# Side-chain replacements in a minibinder against a Comamonadaceae DNA polymerase

The target was a DNA polymerase from Comamonadaceae.

Target sequence: MRLHAPQVLYPSADPSQTPAGLGGGWLIVTESLTPGEPLGGDAGRLLDNMLRAMQLHKHPRVFLAALERTASGAETGGDSNIPAALADAVAELQPALVLVLGHVAARAALGRTEPLGRLRAGPHQLAECPAVVTYDPAFLLRSQDVKAAAWADLCRALAIVRQASPG

Starting binder sequence: SELVRELLLFFLQYENPNSPAGRMMKRLLRALRQASPEVKRELERLAEEARRSPEGVQRFFAYLFRELERALGRQ

Here is the predicted structure of the unmutated complex.
């Protein structure tokens, strides 16, 4: 696994038009087959639609840290520093919440291998930033019946940020 | 507003606009644009509730499908 540097998803968003209660920023961690175009392809379009339904497309501080499966696939090969790199990203970007999308991301970011249903239930932190685990976009494309469960997780993420935010 | 469209795209999956599913989605969105101001206002209110809870999603889609059935004359 390789972690790409965080990238801004909606750089043209006008901060004066950001809806109240979305906080100072969001960090999204997910596996991507197209890390250079994370909102491209069917999975990336679903991710874009998900974030737009949360009105995050109106927020200029939404960052994505894409995880890419390397050809070696071993625990060696540059993925030993992913937790440290994510901690550095959280310290630098100061997001209000980290969204961890899917089991691959949960393993890489949180060191957790429990079933996703269990991980979705509990509270998490990444470098002392609140974190919410839910399904990844590729899985949601194949499994329409879990979109309501994913949406409940995203509503909880929005509530965490809204309750921490003065405005 | 755009929130209604954005919820529909996430939950109902926007596909290739030239596929049968994409053409159906365009027809649904067109019918929604022709809805009365009262229906549009209620859809926007329910969309805001849907953004806050899964129970709100249930209420949003229940209302949406009732109004689409009336407006489209099909389902």
């Amino acid at each position: 696994m390789r972690l790409h540097a965080p990238q801004v998803l909606y750089p043209s968003a006008d901060p004066s038009q950001t809806p109240a209660g979305l906080g100072g920023g969001w960090l999204i961690v997910t596996e991507s087959l197209t890390p250079g175009e994370p909102l491209g392809g069917d999975a990336g379009r679903l991710l874009d639609n998900m974030l737009r339904a949360m009105q995050l497309h109106k927020h200029p501080r939404v960052f994505l840290a894409a995880l890419e499966r390397t050809a070696s696939g071993a625990e060696t090969g540059g993925d030993s520093n992913i937790p440290a790199a994510l901690a550095d990203a959280v310290a630098e970007l100061q997001p209000a919440l980290v969204l961890v999308l899917g089991h691959v991301a949960a393993r890489a970011a949180l060191g957790r291998t429990e079933p996703l249903g269990r991980l979705r239930a509990g509270p998490h932190q990444l470098a002392e930033c609140p974190a919410v685990v839910t399904y990844d976009p590729a899985f949601l494309l194949r499994s329409q019946d879990v979109k309501a469960a994913a949406w409940a997780d995203l509503c909880r993420a929005l509530a965490i940020v809204r309750q921490a935010s003065p405005g | 507003s755009e929130l209604v469209r954005e919820l529909l795209l996430f939950f109902l999956q926007y596909e290739n606009p030239n596929s049968p599913a994409g053409r159906m989605m365009k027809r649904l969105l067109r019918a929604l644009r022709q809805a009365s101001p009262e229906v549009k206002r209620e859809l926007e209110r329910l969309a805001e509730e849907a953004r806050r809870s899964p129970e709100g999603v249930q209420r949003f889609f229940a209302y949406l499908f009732r109004e689409l059935e009336r407006a489209l004359g099909r389902q």

All structures and binding effects described here were computed, not measured.

## Trial 1: P54D

Here P54D was examined, and predicted binding was greatly diminished. Binder P54, in helix 4, had rested against target A152, but the aspartate variant could not be placed reliably on the target. A charged group probably suited this nonpolar spot poorly, and the rigidity of proline may also have been missed. The starting design remained the running best.

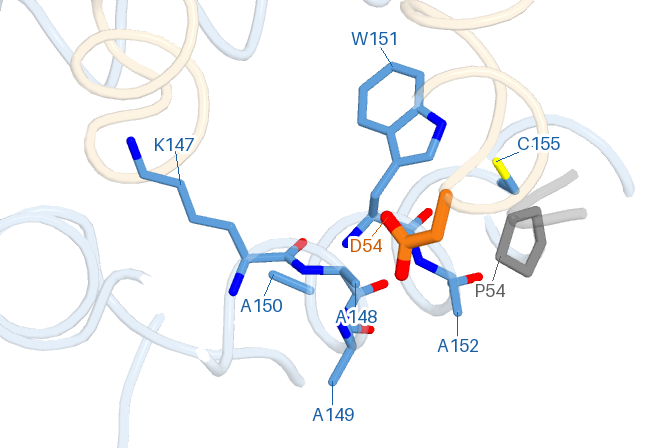
P54D laid onto the earlier pose near target W151, A152 and C155, with the old side chain gray, the new one orange and target residues blue. Here and below, any dashes link polar atoms that lie close in one sampled model; the discussion ignores those that don't recur across predictions.

## Trial 2: F11E

Scoring F11E suggested far poorer binding. In binder helix 1, F11 had lain against target K147 and W151, and with glutamate no dependable binding geometry emerged. Pairing an acid with the lysine might look attractive, but the ring was probably needed to cover the lysine's hydrocarbon stem and the tryptophan. F11 was kept.

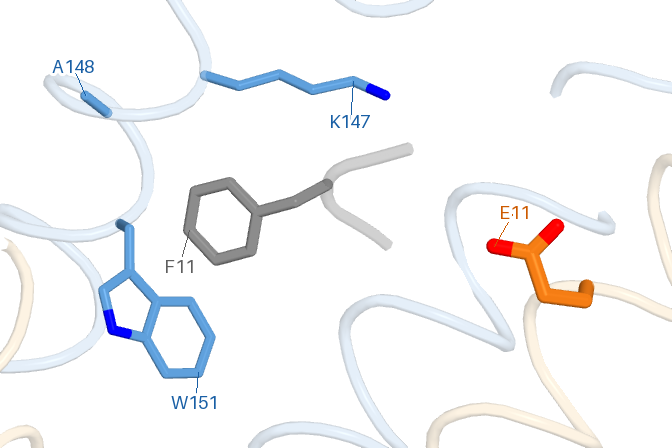
F11E superimposed on the earlier pose, beside target K147, A148 and W151.

## Trial 3: F10W

Given F10W, binding was expected to weaken. Binder F10, in helix 1, sat among target L46, N49, M50 and W151, with a backbone hydrogen bond to K147. Tryptophan kept these contacts and also reached target A53, L140 and A150, while binder R51 lost its hydrogen bond to target Q55. The larger ring may have nudged the binder out of position even as it touched more surface. It was not carried forward.

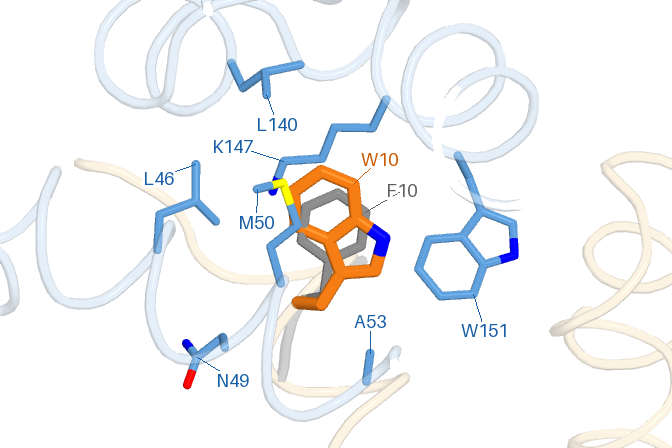
F10W among target L46, N49, M50, A53, L140, K147 and W151.

## Trial 4: E6A

E6A was likely an improvement, and it became the running best. Alanine sat against target R52 and A53, just as the helix 1 glutamate had. The gains appeared nearby: binder E2 formed a salt bridge with target R52, and binder L3 and L7 settled onto target A53. A small, helix-favoring side chain plausibly let this part of the helix approach more closely.

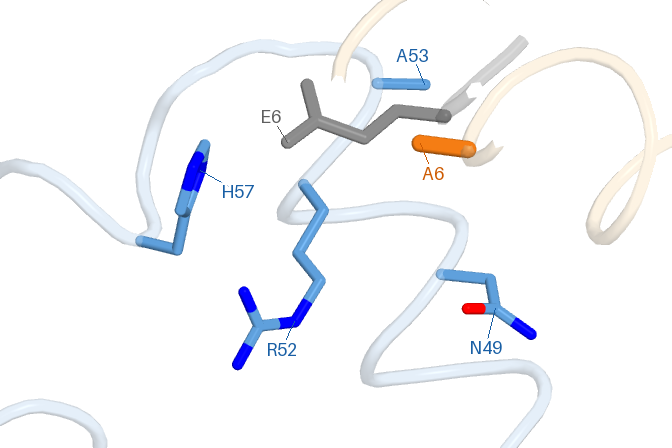
E6A facing target N49, R52, A53 and H57.

## Trial 5: E48Q

When E48Q was examined, modelled binding was enhanced. This helix 3 position of the binder only grazed target Q55, before and after. Binder Q13 actually lost hydrogen bonds to target N49 and K147, and binder Y14 came away from target Q144, so the contacts did not explain the gain. Removing a negative charge at the rim may have helped. E48Q joined E6A in the running best.

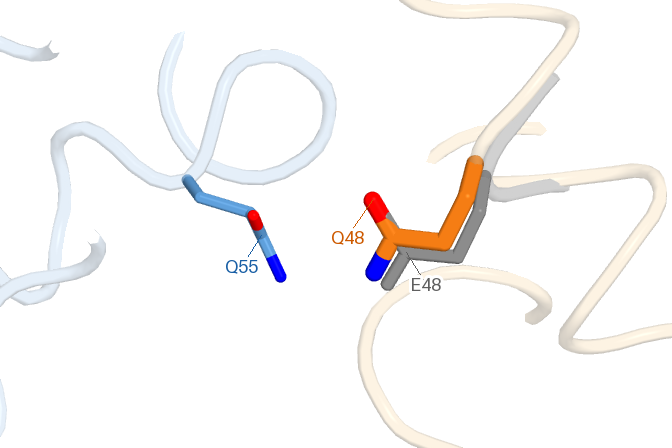
E48Q next to target Q55.

## Trial 6: Q13V

The calculation for Q13V pointed to much poorer binding. Binder Q13, in the loop after helix 1, had leaned on target L46 and L141, whereas valine merely brushed target N49 and K147. Binder F10 also lost contact with target N49 and L140. The short, branched valine apparently lacked the reach of glutamine, despite being more hydrophobic. Q13 stayed.

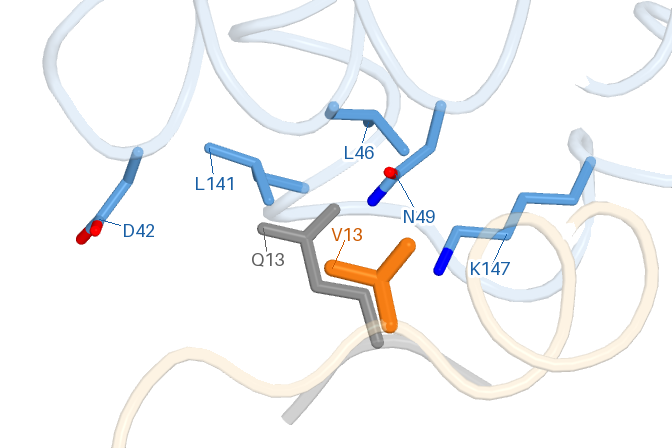
Q13V with target D42, L46, N49, L141 and K147.

## Trial 7: F11Y

With F11Y, sharply diminished binding was expected. Tyrosine preserved the contacts with target K147 and W151, adding one with A148 and a backbone hydrogen bond to Q144. However, binder F10 separated from target L140, and binder Q13 from target L46. Accommodating the hydroxyl may have displaced these neighbors. Together with F11E, this suggested that polar groups were unwelcome here, and phenylalanine was retained.

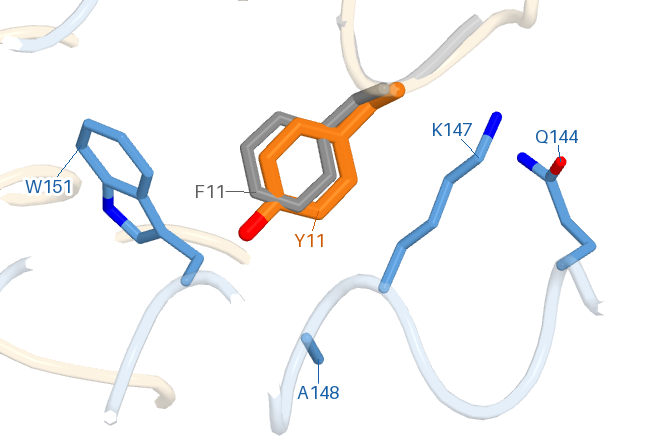
F11Y beside target Q144, K147, A148 and W151.

## Trial 8: A6L/Q13Y

A6L/Q13Y was likely a major setback. Binder A6 had fitted against target R52 and A53, and binder Q13 against target L46 and L141, but the variant gave no credible bound arrangement. Both replacements added bulk at the interface, so crowding was a reasonable explanation. Neither was tried alone, which left the blame unassigned, and both were dropped.

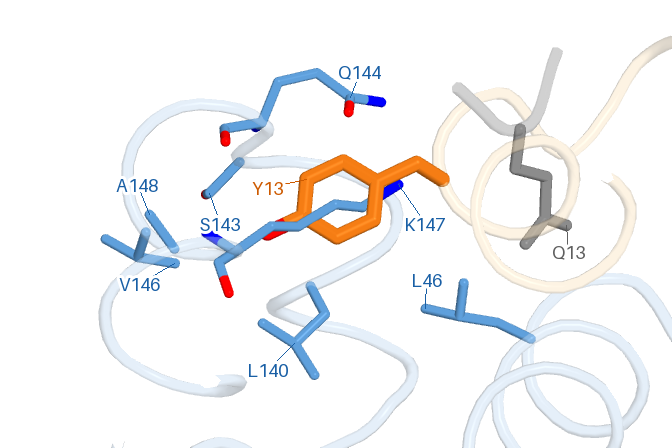
Q13Y laid onto the earlier pose, near target L46, L140, Q144 and K147.

## Trial 9: Y14G

Here Y14G was examined, and it enhanced computed binding. The tyrosine in this binder loop had no consistent partner on the target, while glycine lightly touched target L141 and Q144. Binder Q13 regained its backbone hydrogen bond to target K147 and binder E15 met target R142, although binder F10 lost contact with target N49. Glycine's backbone freedom probably helped the loop settle. Y14G was carried forward.

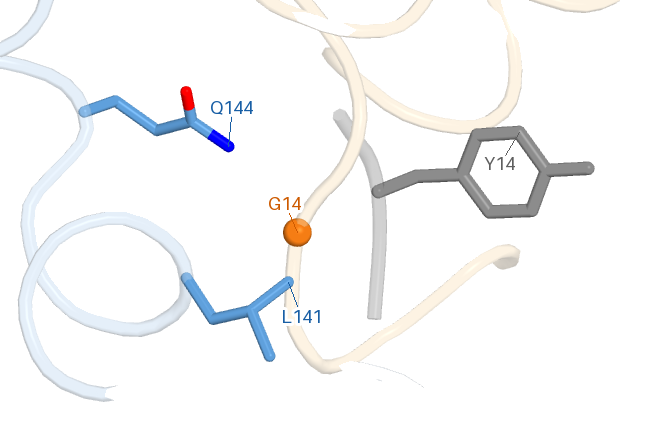
Y14G near target L141 and Q144, with the old binder laid onto the new pose.

## Trial 10: L8I/V57A

Scoring L8I/V57A predicted better binding, and both replacements entered the running best. Binder position 8, in helix 1, made no lasting target contact with either side chain. In helix 4, binder V57 had pressed on target W151, which alanine hardly reached.

Meanwhile, binder E15 gained a backbone-to-backbone hydrogen bond with target L141, binder P54 reached target C155, and binder R52 came against target R162. A smaller residue at 57 may have let the binder sit closer, or isoleucine may have adjusted its internal packing. The trial could not separate the two.

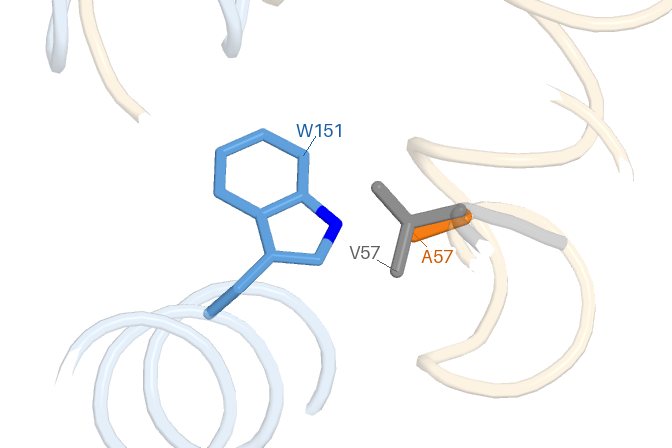
V57A beside target W151.

## Trial 11: F10Q

Given F10Q, the expectation was for far weaker binding. By now binder F10 was surrounded by target L46, M50, L140, K147 and W151, and the glutamine variant found no convincing placement. A polar amide was presumably a poor substitute for an aromatic ring in this largely hydrophobic pocket. With tryptophan also unfavorable, both size and chemistry seemed to matter. F10 stayed.

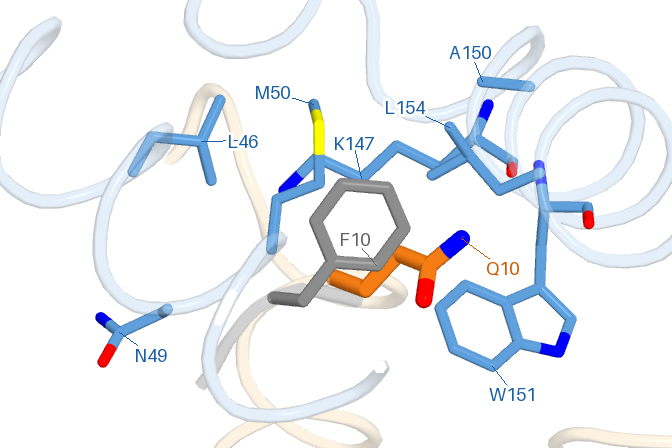
F10Q superimposed on the earlier pose, among target L46, M50, K147 and W151.

## Trial 12: L9Y/R52N

L9Y/R52N was likely a wash. In binder helix 1, tyrosine lay against target N49 as leucine had. In helix 3, binder R52 had touched target R162, bringing two positive charges together, while asparagine only skimmed target C155 and R162. Relief of repulsion may have offset lost packing, or the two replacements may have cancelled. Neither was adopted.

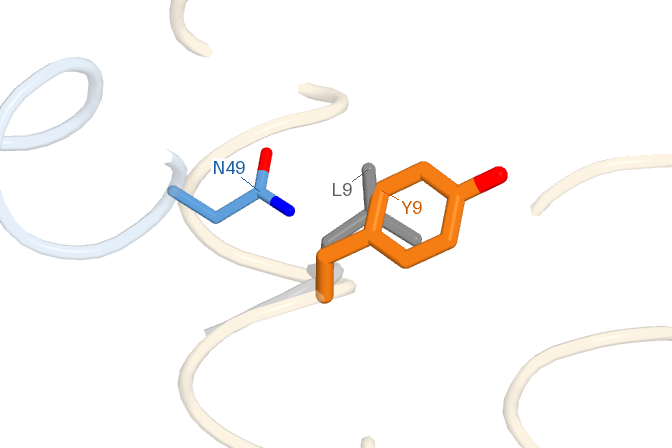
L9Y next to target N49.

## Trial 13: E15P

When E15P was examined, predicted binding was essentially unaffected. Binder E15 had contacted target L141 and R142, with a main-chain hydrogen bond to L141. Proline lost that bond and touched both only faintly, while binder F10 recovered its contact with target N49. The glutamate therefore seemed dispensable, perhaps because a stiffer loop compensated. The running best was unchanged.

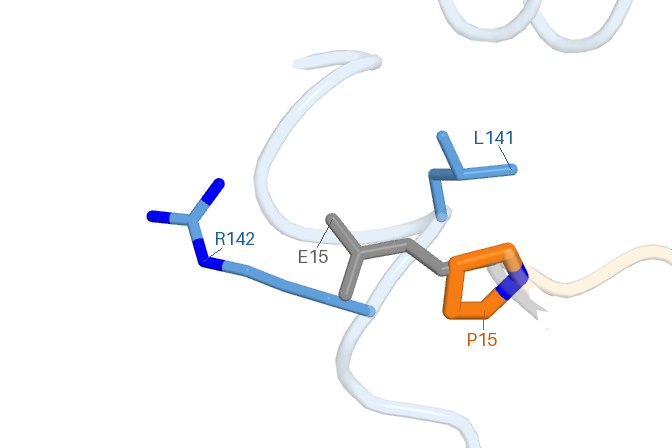
E15P beside target L141 and R142.

## Trial 14: E15Q/S53I

Modelling E15Q/S53I suggested much poorer binding. Binder residue 15 left target L141 and R142 to hydrogen-bond with target Q144. In the loop before helix 4, binder S53 had grazed target W151 and C155, whereas isoleucine held no regular contact.

The wider interface shifted too. Binder F10 lost target W151, binder L3 lost target A53, and binder L12 lost its backbone hydrogen bond to target Q144. New contacts, including binder Y63 on target W151, apparently did not compensate. Either replacement could have been responsible, and neither was kept.

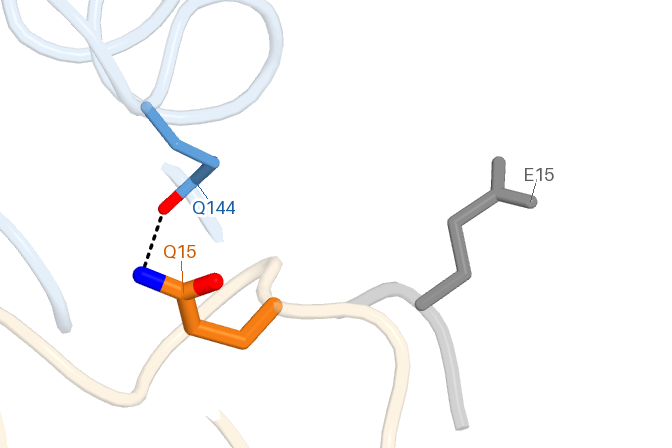
E15Q near target Q144, with the old binder laid onto the new pose.

## Trial 15: L7M

With L7M, binding was expected to stay about the same. Methionine in binder helix 1 spanned target A53 and W151 as leucine had, and binder Q48 picked up a hydrogen bond to target Q55. The two similarly sized hydrophobic side chains appeared interchangeable here. The running best kept L7.

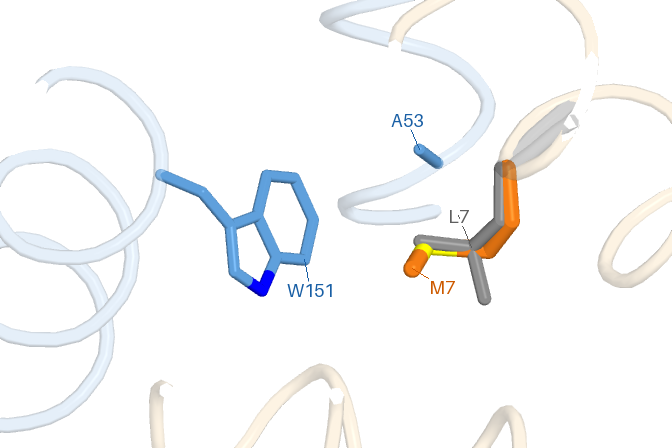
L7M with target A53 and W151.

## Trial 16: A50I

A50I was likely a large setback. Binder A50, in helix 3, made a backbone hydrogen bond to target W151. Isoleucine kept it and added side-chain contact with the tryptophan, while binder R52 lost its packing against target R162. These modest changes did not readily explain so large a drop, though a bulky, branched residue may have strained the helix or crowded W151. Alanine stayed.

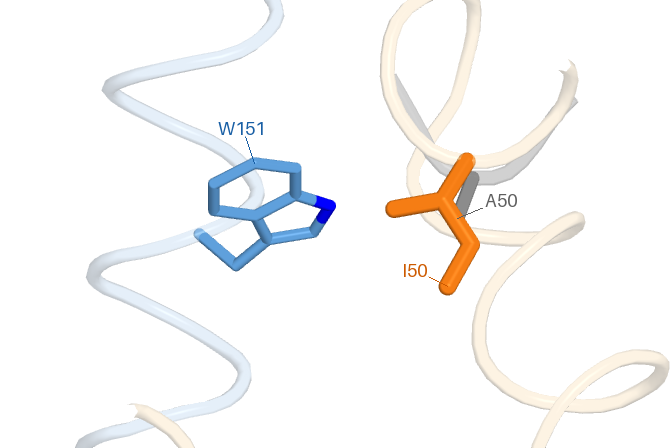
A50I beside target W151.

## The final design: E6A/L8I/Y14G/E48Q/V57A

The overall best design carried E6A/L8I/Y14G/E48Q/V57A. It was predicted to bind far better than the start, with a confidently modelled interface.

Final sequence: SELVRALILFFLQGENPNSPAGRMMKRLLRALRQASPEVKRELERLAQEARRSPEGAQRFFAYLFRELERALGRQ

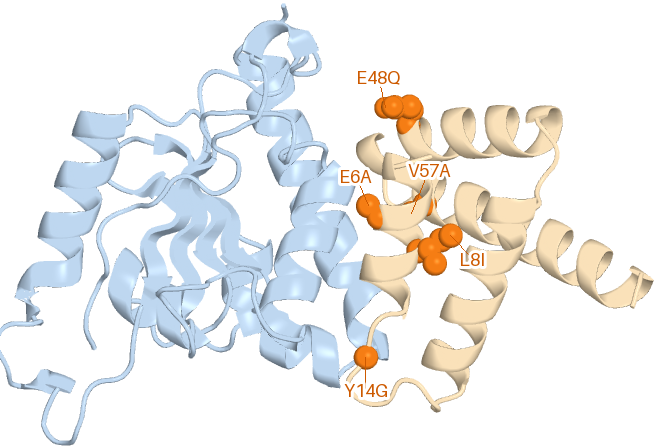
The final complex, with the target pale blue, the binder pale orange and side chains that differ from the start as orange spheres.

## What this target wanted from a binder

The predictions favored a hydrophobic face on binder helix 1. It placed F10 in the pocket lined by target L46, M50, L140 and W151, F11 against target K147 and W151, and leucine or methionine at position 7. Alanine was preferred to glutamate at binder position 6, apparently allowing binder E2 to pair with target R52. In the following binder loop, glutamine at 13 and glycine at 14 did best, with backbone hydrogen bonds tying this region to target L141, Q144 and K147.

Further along the binder, the predictions favored neutral glutamine at 48, alanine at 50 beside target W151, and proline at 54 against target A152 and C155. L8I/V57A was supported only as a pair, while E15P and L9Y/R52N were tolerated without benefit.

The binder changes to avoid, on these predictions, were polar or larger groups at 10 and 11, valine at 13, isoleucine at 50, aspartate at 54, and the pairs A6L/Q13Y and E15Q/S53I. Around target W151, enlarging a side chain repeatedly added local contacts at the expense of others, so the predictions favored residues that fitted without disturbing the rest of the interface.